The target is the bacterial addiction module toxin RelE: MRILSRRTLVEYWAKHAAAKAPLQFWYAEVERAQWERPQDVKDLFGASVDFVGDSRIVFDIGGNKFRLVARVVYGPYYRVMIKFVGTHAEYDKIDVTKV

The starting design is a minibinder of 87 residues: NMAADRQALAVIREARQIAAEFIRQFKAGQNEGLTKQDLVNLVRTIMQVALNQVQKIARDARLSRRTAQRLARRVRRATRRLVRRVQ

In silico complex, binder last:
Amino acid sequence: MRILSRRTLVEYWAKHAAAKAPLQFWYAEVERAQWERPQDVKDLFGASVDFVGDSRIVFDIGGNKFRLVARVVYGPYYRVMIKFVGTHAEYDKIDVTKV
Amino acid sequence: NMAADRQALAVIREARQIAAEFIRQFKAGQNEGLTKQDLVNLVRTIMQVALNQVQKIARDARLSRRTAQRLARRVRRATRRLVRRVQ
Repeated sequence: MRILSRRTLVEYWAKHAAAKAPLQFWYAEVERAQWERPQDVKDLFGASVDFVGDSRIVFDIGGNKFRLVARVVYGPYYRVMIKFVGTHAEYDKIDVTKV
Repeated sequence: NMAADRQALAVIREARQIAAEFIRQFKAGQNEGLTKQDLVNLVRTIMQVALNQVQKIARDARLSRRTAQRLARRVRRATRRLVRRVQ
């Protein structure tokens, strides 16, 4: 997948050091993936992903510590657009459909 | 089949290498803000992703239940060894 943008993650973990290693792993796995359909995301990440409509997926990062929201465009475009990264408490305060 | 078995073993080997690299970085003091428990959770996440991939390979290639279970046990054993190294 093409991830838009790595800079969003770099800026986040500069302020949240505990997120760096989990986000590096997530980024590497997603970058090399080629998702044709939502099931491919579920096949890869299992219980750590939630589908919340409008092609948005919520990822559990670092166990219960962080949430990443992205919009996914499946093949042939293969795009992942990062919309939000934060603590689970910050995530509980957003409208996931509007980020 | 032999191609699917080789592919699954390669997935397991790569996941172990990725997890081992994070363990080396942690021991070298390169992962500021990461606790030992955070690293254990990350290793388990890496190996769970590998297990998911192995299970998909086994389904797509229609490997026997015994073969799929053997591969799954290999992932779980490698996970325990990696977690022990964090201690």

The site is a mostly helical surface of RelE, with a nonpolar patch formed by A21, F25, L44 and F45 and the charged residues R32, D43 and K65 around it. The binder covers it with two helices joined by a loop. Helix 1 lays I18 and F22 against target F25 and pairs E14 with target R32. Helix 2 brings L42, T45, I46 and V49 to the same ring, meets target L44 with N52 and Q53, and forms salt bridges from D38 to target K65 and from K56 and R59 to target D43.

All structures and effects on binding described here are computed, not measured. Each candidate is made by mutating the best design so far and is compared with it.

The first candidate is L34Y, in the binder's loop, where the leucine only grazes target A18 and A21. It ranks worse than the starting design and is dropped. The tyrosine actually makes fuller contact, resting against target A18, A21 and P22, so the contacts alone do not explain the result. Fitting a bulky ring there may cost the loop more than the added packing returns.

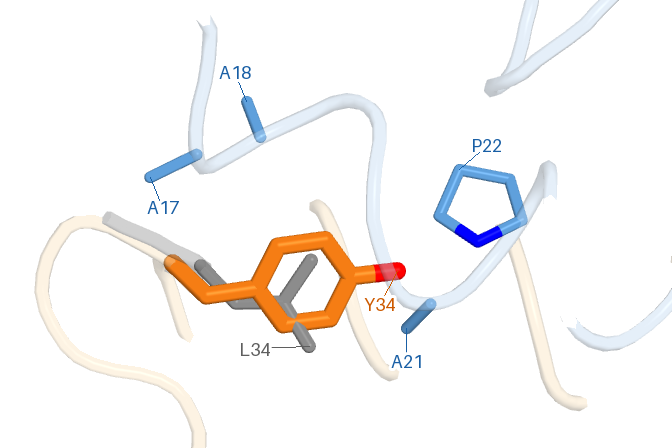
L34Y is shown with target A17, A18, A21 and P22, with the old side chain in gray, the new one in orange and target residues in blue. Throughout, dashed lines are the polar contacts of just the one model drawn; some don't hold up in repeat predictions, and the text doesn't count them.

I46M changes a helix 2 isoleucine that lies against target F25. The calculation strongly disfavors it, and I46 stays. The variant cannot be placed on the target with confidence, so there are no new contacts to inspect. Because methionine is also hydrophobic, shape is the likely issue: a compact, branched isoleucine may fit beside the ring in a way that a longer, flexible chain cannot.

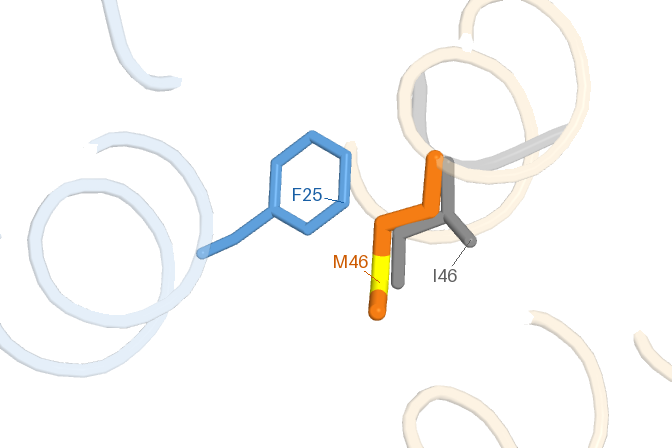
I46M is shown beside target F25.

D5V/Q55R alters one position in helix 1 and one in helix 2, neither in lasting contact with RelE. This candidate is superior by the score and becomes the best design so far. V5 and R55 form no lasting contacts either, which leaves the gain unexplained at the interface. It could come from the binder's own fold or its more positive charge, and neither mutation can be credited separately.

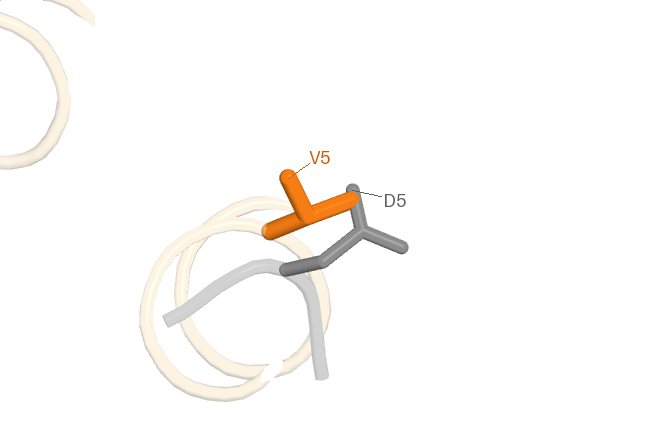
D5V is shown, with no target residue near enough to be drawn.

On that background, N31L replaces a loop asparagine that lightly touches target A21. The mutation is predicted to be helpful and is carried forward with D5V/Q55R. L31 touches target A21 just as lightly, but binder L34 now settles against target A18. The benefit may therefore be indirect, with the leucine changing how the loop sits.

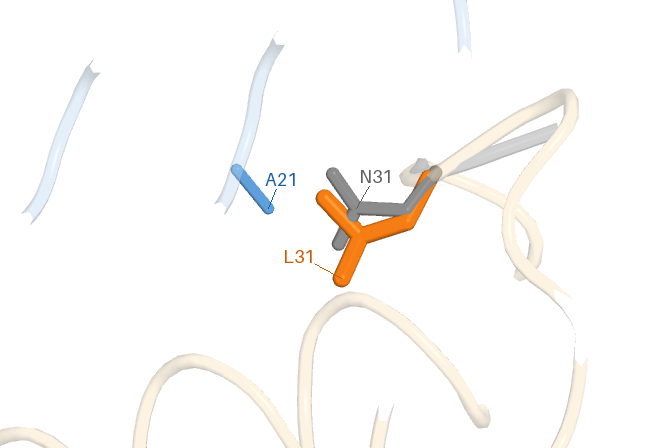
N31L is shown next to target A21.

L42Y/I46R changes two helix 2 residues: L42, which rests on target A21, P22 and F25, and I46, which also meets that F25. The pair is predicted to destabilize the complex greatly and is not kept. No reliable binding pose emerges. A larger ring and a charged side chain probably suit this close-packed, nonpolar patch poorly, although their effects cannot be separated.

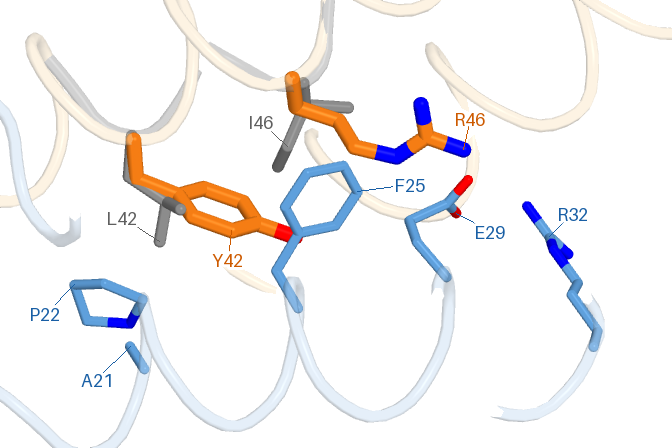
L42Y/I46R is laid onto the earlier design's pose, with target A21, P22, F25, E29 and R32.

In F22V/L34V, valines replace binder F22, which lies against target A21 and F25, and binder L34, which lies against target A18. The candidate ranks far worse and is set aside. V22 has no persistent contact with the target and V34 only brushes target A18, while binder D38 adds packing against target K65. Shortening both side chains at once plausibly loosens this end of the interface, and valine's low helix propensity may add a cost at position 22.

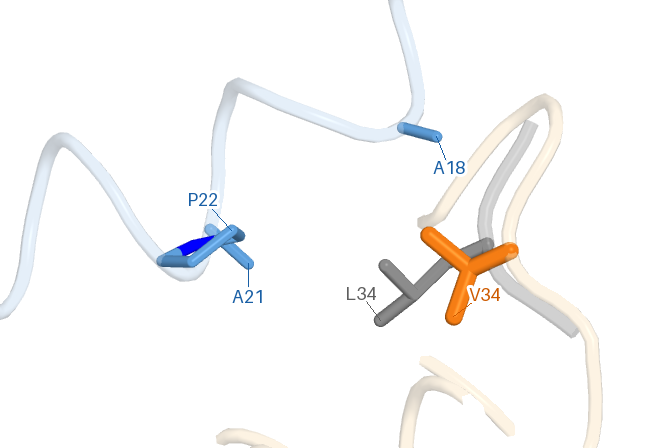
L34V is shown with target A18, A21 and P22.

F22M/L34M puts methionine at the same two positions, again replacing the ring on target A21 and F25 and the leucine on target A18. The score is about unchanged, so the best design so far keeps F22 and L34. M22 grazes target A21, M34 grazes target A18 and A21, and binder E32 gains packing against target A17. That new contact may offset the lighter ones, and methionine is also more at home in a helix than valine.

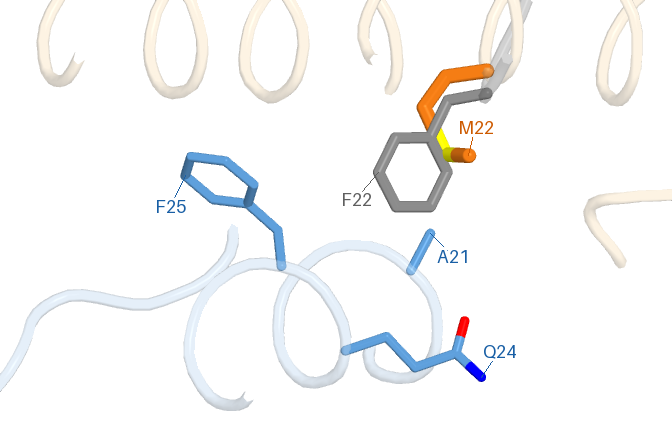
F22M is shown with target A21, Q24 and F25.

N52I replaces a helix 2 asparagine that hydrogen bonds to the backbone of target L44. It is predicted to be very harmful, and N52 is retained. The modelled complex has no dependable arrangement. An isoleucine side chain cannot form a hydrogen bond, so it probably leaves a polar backbone group without its partner and removes a directional contact that helps position the helix.

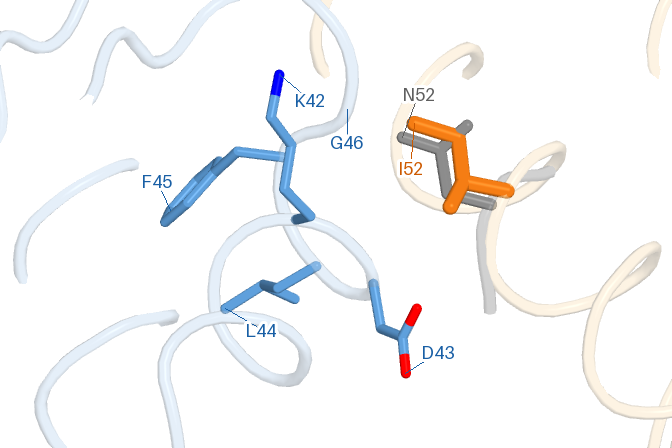
N52I is shown with target K42, D43, L44, F45 and G46.

M2R sits at the start of helix 1, where the methionine has no regular contact with RelE. It is predicted to be harmless but brings no clear gain, and it is not adopted. The arginine finds no target partner either, as might be expected of a position outside the interface.

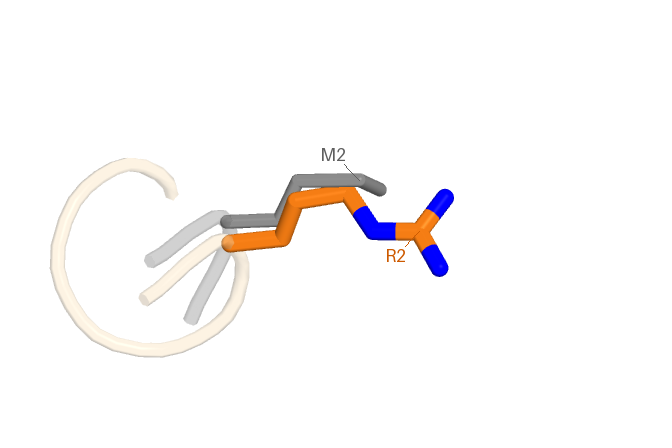
M2R is shown, with no target residue within drawing range.

L31R changes the loop leucine introduced earlier, which just reaches target A21. The result is inferior by the score, so L31 remains. R31 lies against target A21 and hydrogen bonds to target Q24, while binder L34 moves its packing from target A18 to target A21. A hydrogen bond at the rim competes with water, and it may be worth too little to pay for ordering a long side chain and rearranging the loop.

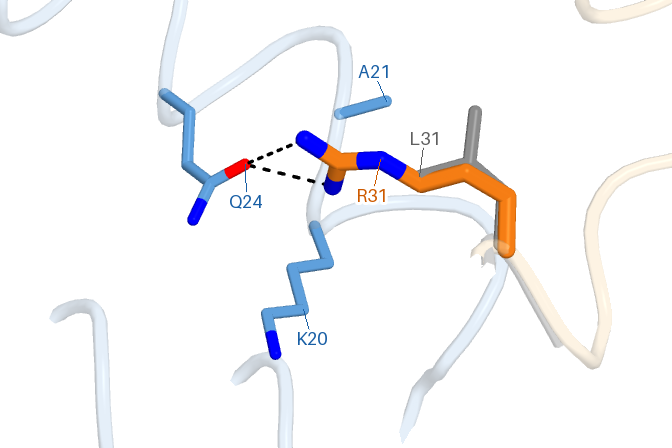
L31R is shown with target K20, A21 and Q24.

L42G removes the helix 2 side chain that covers target A21, P22 and F25. The candidate is heavily disfavored by the calculation and is discarded. The binder shifts on the target, leaving G42 in faint contact with target G62 and G63. Binder F22 and T45 come off target F25, binder K56 loses its packing against target D43, and binder E14 ends up near the similarly charged target E29. New contacts from binder I18 to target A21 and from binder F22 to target P22 do not make up for this. The leucine seems to hold the whole interface in register, and glycine may also weaken the helix.

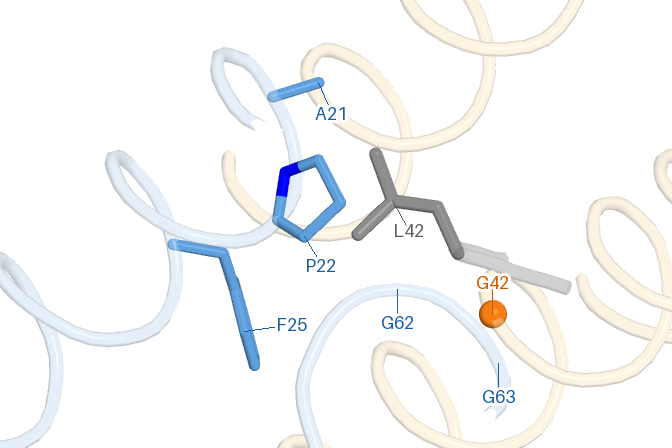
L42G is shown with target A21, P22, F25, G62 and G63.

E32P/Q48G changes a loop glutamate that skims target A17 and A18, along with a helix 2 glutamine that has no stable partner on RelE. It ranks about level with the best design so far, which stays as it is. P32 skims only target A17, and G48 makes no lasting contact. Neither original side chain appears to contribute much to the interface.

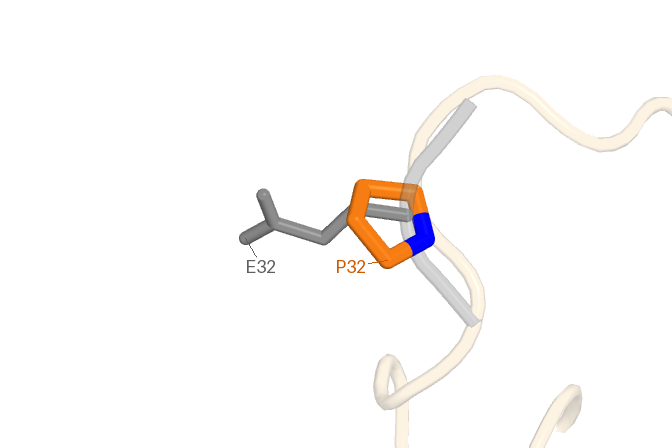
E32P is shown, with no target residue close enough to appear.

D38N swaps the helix 2 aspartate that forms a salt bridge with target K65 for its amide counterpart. This candidate is far inferior by the score and is not taken forward. N38 makes only glancing contact with target K65, and the effects spread along the helix: binder T45 leaves target F25, and binder K56 loses both its packing and its salt bridge with target D43. Binder N41 does gain contact with target G63, and binder Q53 a hydrogen bond to target E29. Since asparagine is nearly the same size as aspartate, the negative charge is probably what matters.

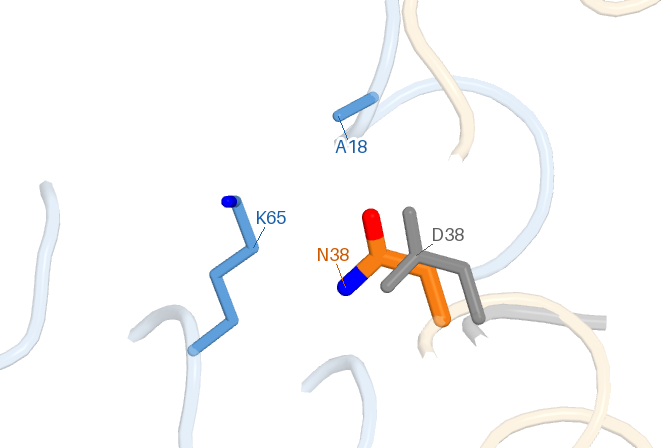
D38N is shown with target A18 and K65.

D38Y replaces the same partner of target K65 with an aromatic residue. The mutation is predicted to destabilize the complex severely, and D38 stays. No trustworthy pose is found. Tyrosine may also crowd the site, but what it shares with asparagine is the lack of charge, which supports reading the salt bridge as an anchor.

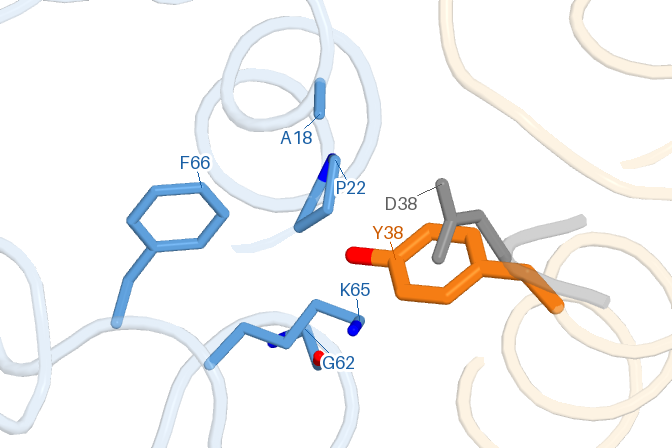
D38Y is shown with target A18, P22, G62, K65 and F66.

F22N/E32P replaces the helix 1 ring that rests on target A21 and F25 and the loop glutamate that brushes target A17 and A18. The calculation has no real preference between this candidate and the best design so far, so neither mutation is kept. N22 only grazes target A21, and P32 retains the glutamate's light contacts. In helix 2, N52 gains packing against target L44 and Q53 hydrogen bonds to target E29, while K56 loses its salt bridge to target D43. These changes may roughly cancel. They also suggest that losing the ring is not enough to explain the poor showing of F22V/L34V.

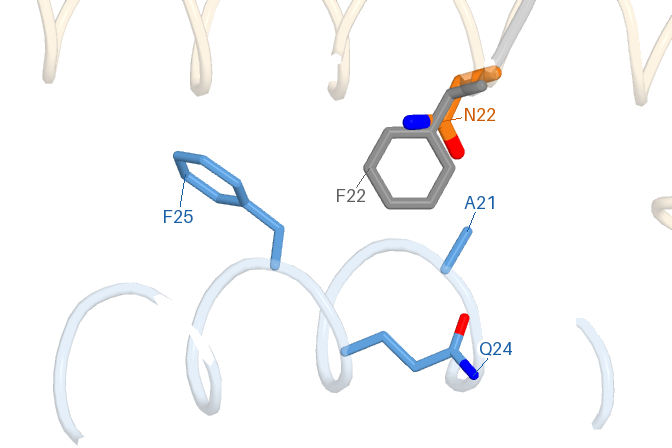
F22N is shown with target A21, Q24 and F25.

A15K/L34T changes a helix 1 alanine with no sustained target contact and the loop leucine that rests on target A18. The pair is favored by the calculation, and both mutations are kept. K15 forms a salt bridge with target E29, although it also comes close to the positive target R32, and T34 touches target A18 only lightly. The new charge pair is a plausible source of the gain, but neither mutation is tested alone, and a small polar residue might also suit the loop.

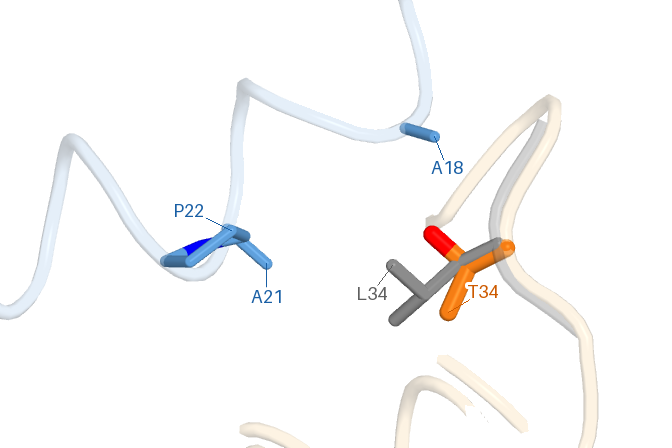
L34T is shown with target A18, A21 and P22.

The best design overall thus carries D5V/A15K/N31L/L34T/Q55R. It ranks far better than the starting design, and its interface is predicted with confidence.

Its sequence is: NMAAVRQALAVIREKRQIAAEFIRQFKAGQLEGTTKQDLVNLVRTIMQVALNQVRKIARDARLSRRTAQRLARRVRRATRRLVRRVQ

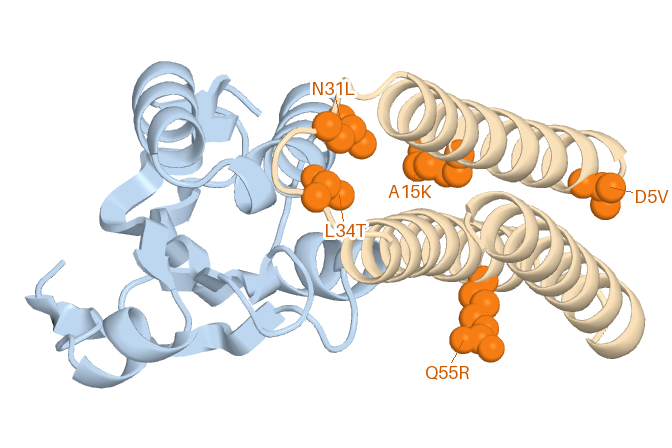
The whole final complex is shown with the target in pale blue, the binder in pale orange and the side chains that differ from the start as orange spheres.

Against this face of RelE, the predictions favor a closely fitted hydrophobic center held by specific polar contacts. In the center they favor leucine at binder position 42, over target A21 and P22, and isoleucine at 46, against target F25. Binder I18, T45 and V49 complete the packing around that ring, though they are not varied here. On either side, the predictions favor a negative charge at binder position 38 for target K65 and a hydrogen-bonding asparagine at 52 for the backbone of target L44.

Around the rim, the top-ranked design matches charges, pairing binder E14 with target R32, binder K15 with target E29, and binder K56 and R59 with target D43, although none of these pairs is tested in isolation. Binder position 22 tolerates methionine or asparagine in the combinations tried. In the binder's loop, leucine is preferred to asparagine or arginine at 31, and threonine is acceptable at 34 alongside K15.

The predictions disfavor neutralizing binder D38, removing the hydrogen bond at 52, reshaping the side chains at 42 and 46, and putting valine at both 22 and 34. They also disfavor tyrosine at 34 and arginine at 31, each of which touches more of the target yet lowers the ranking.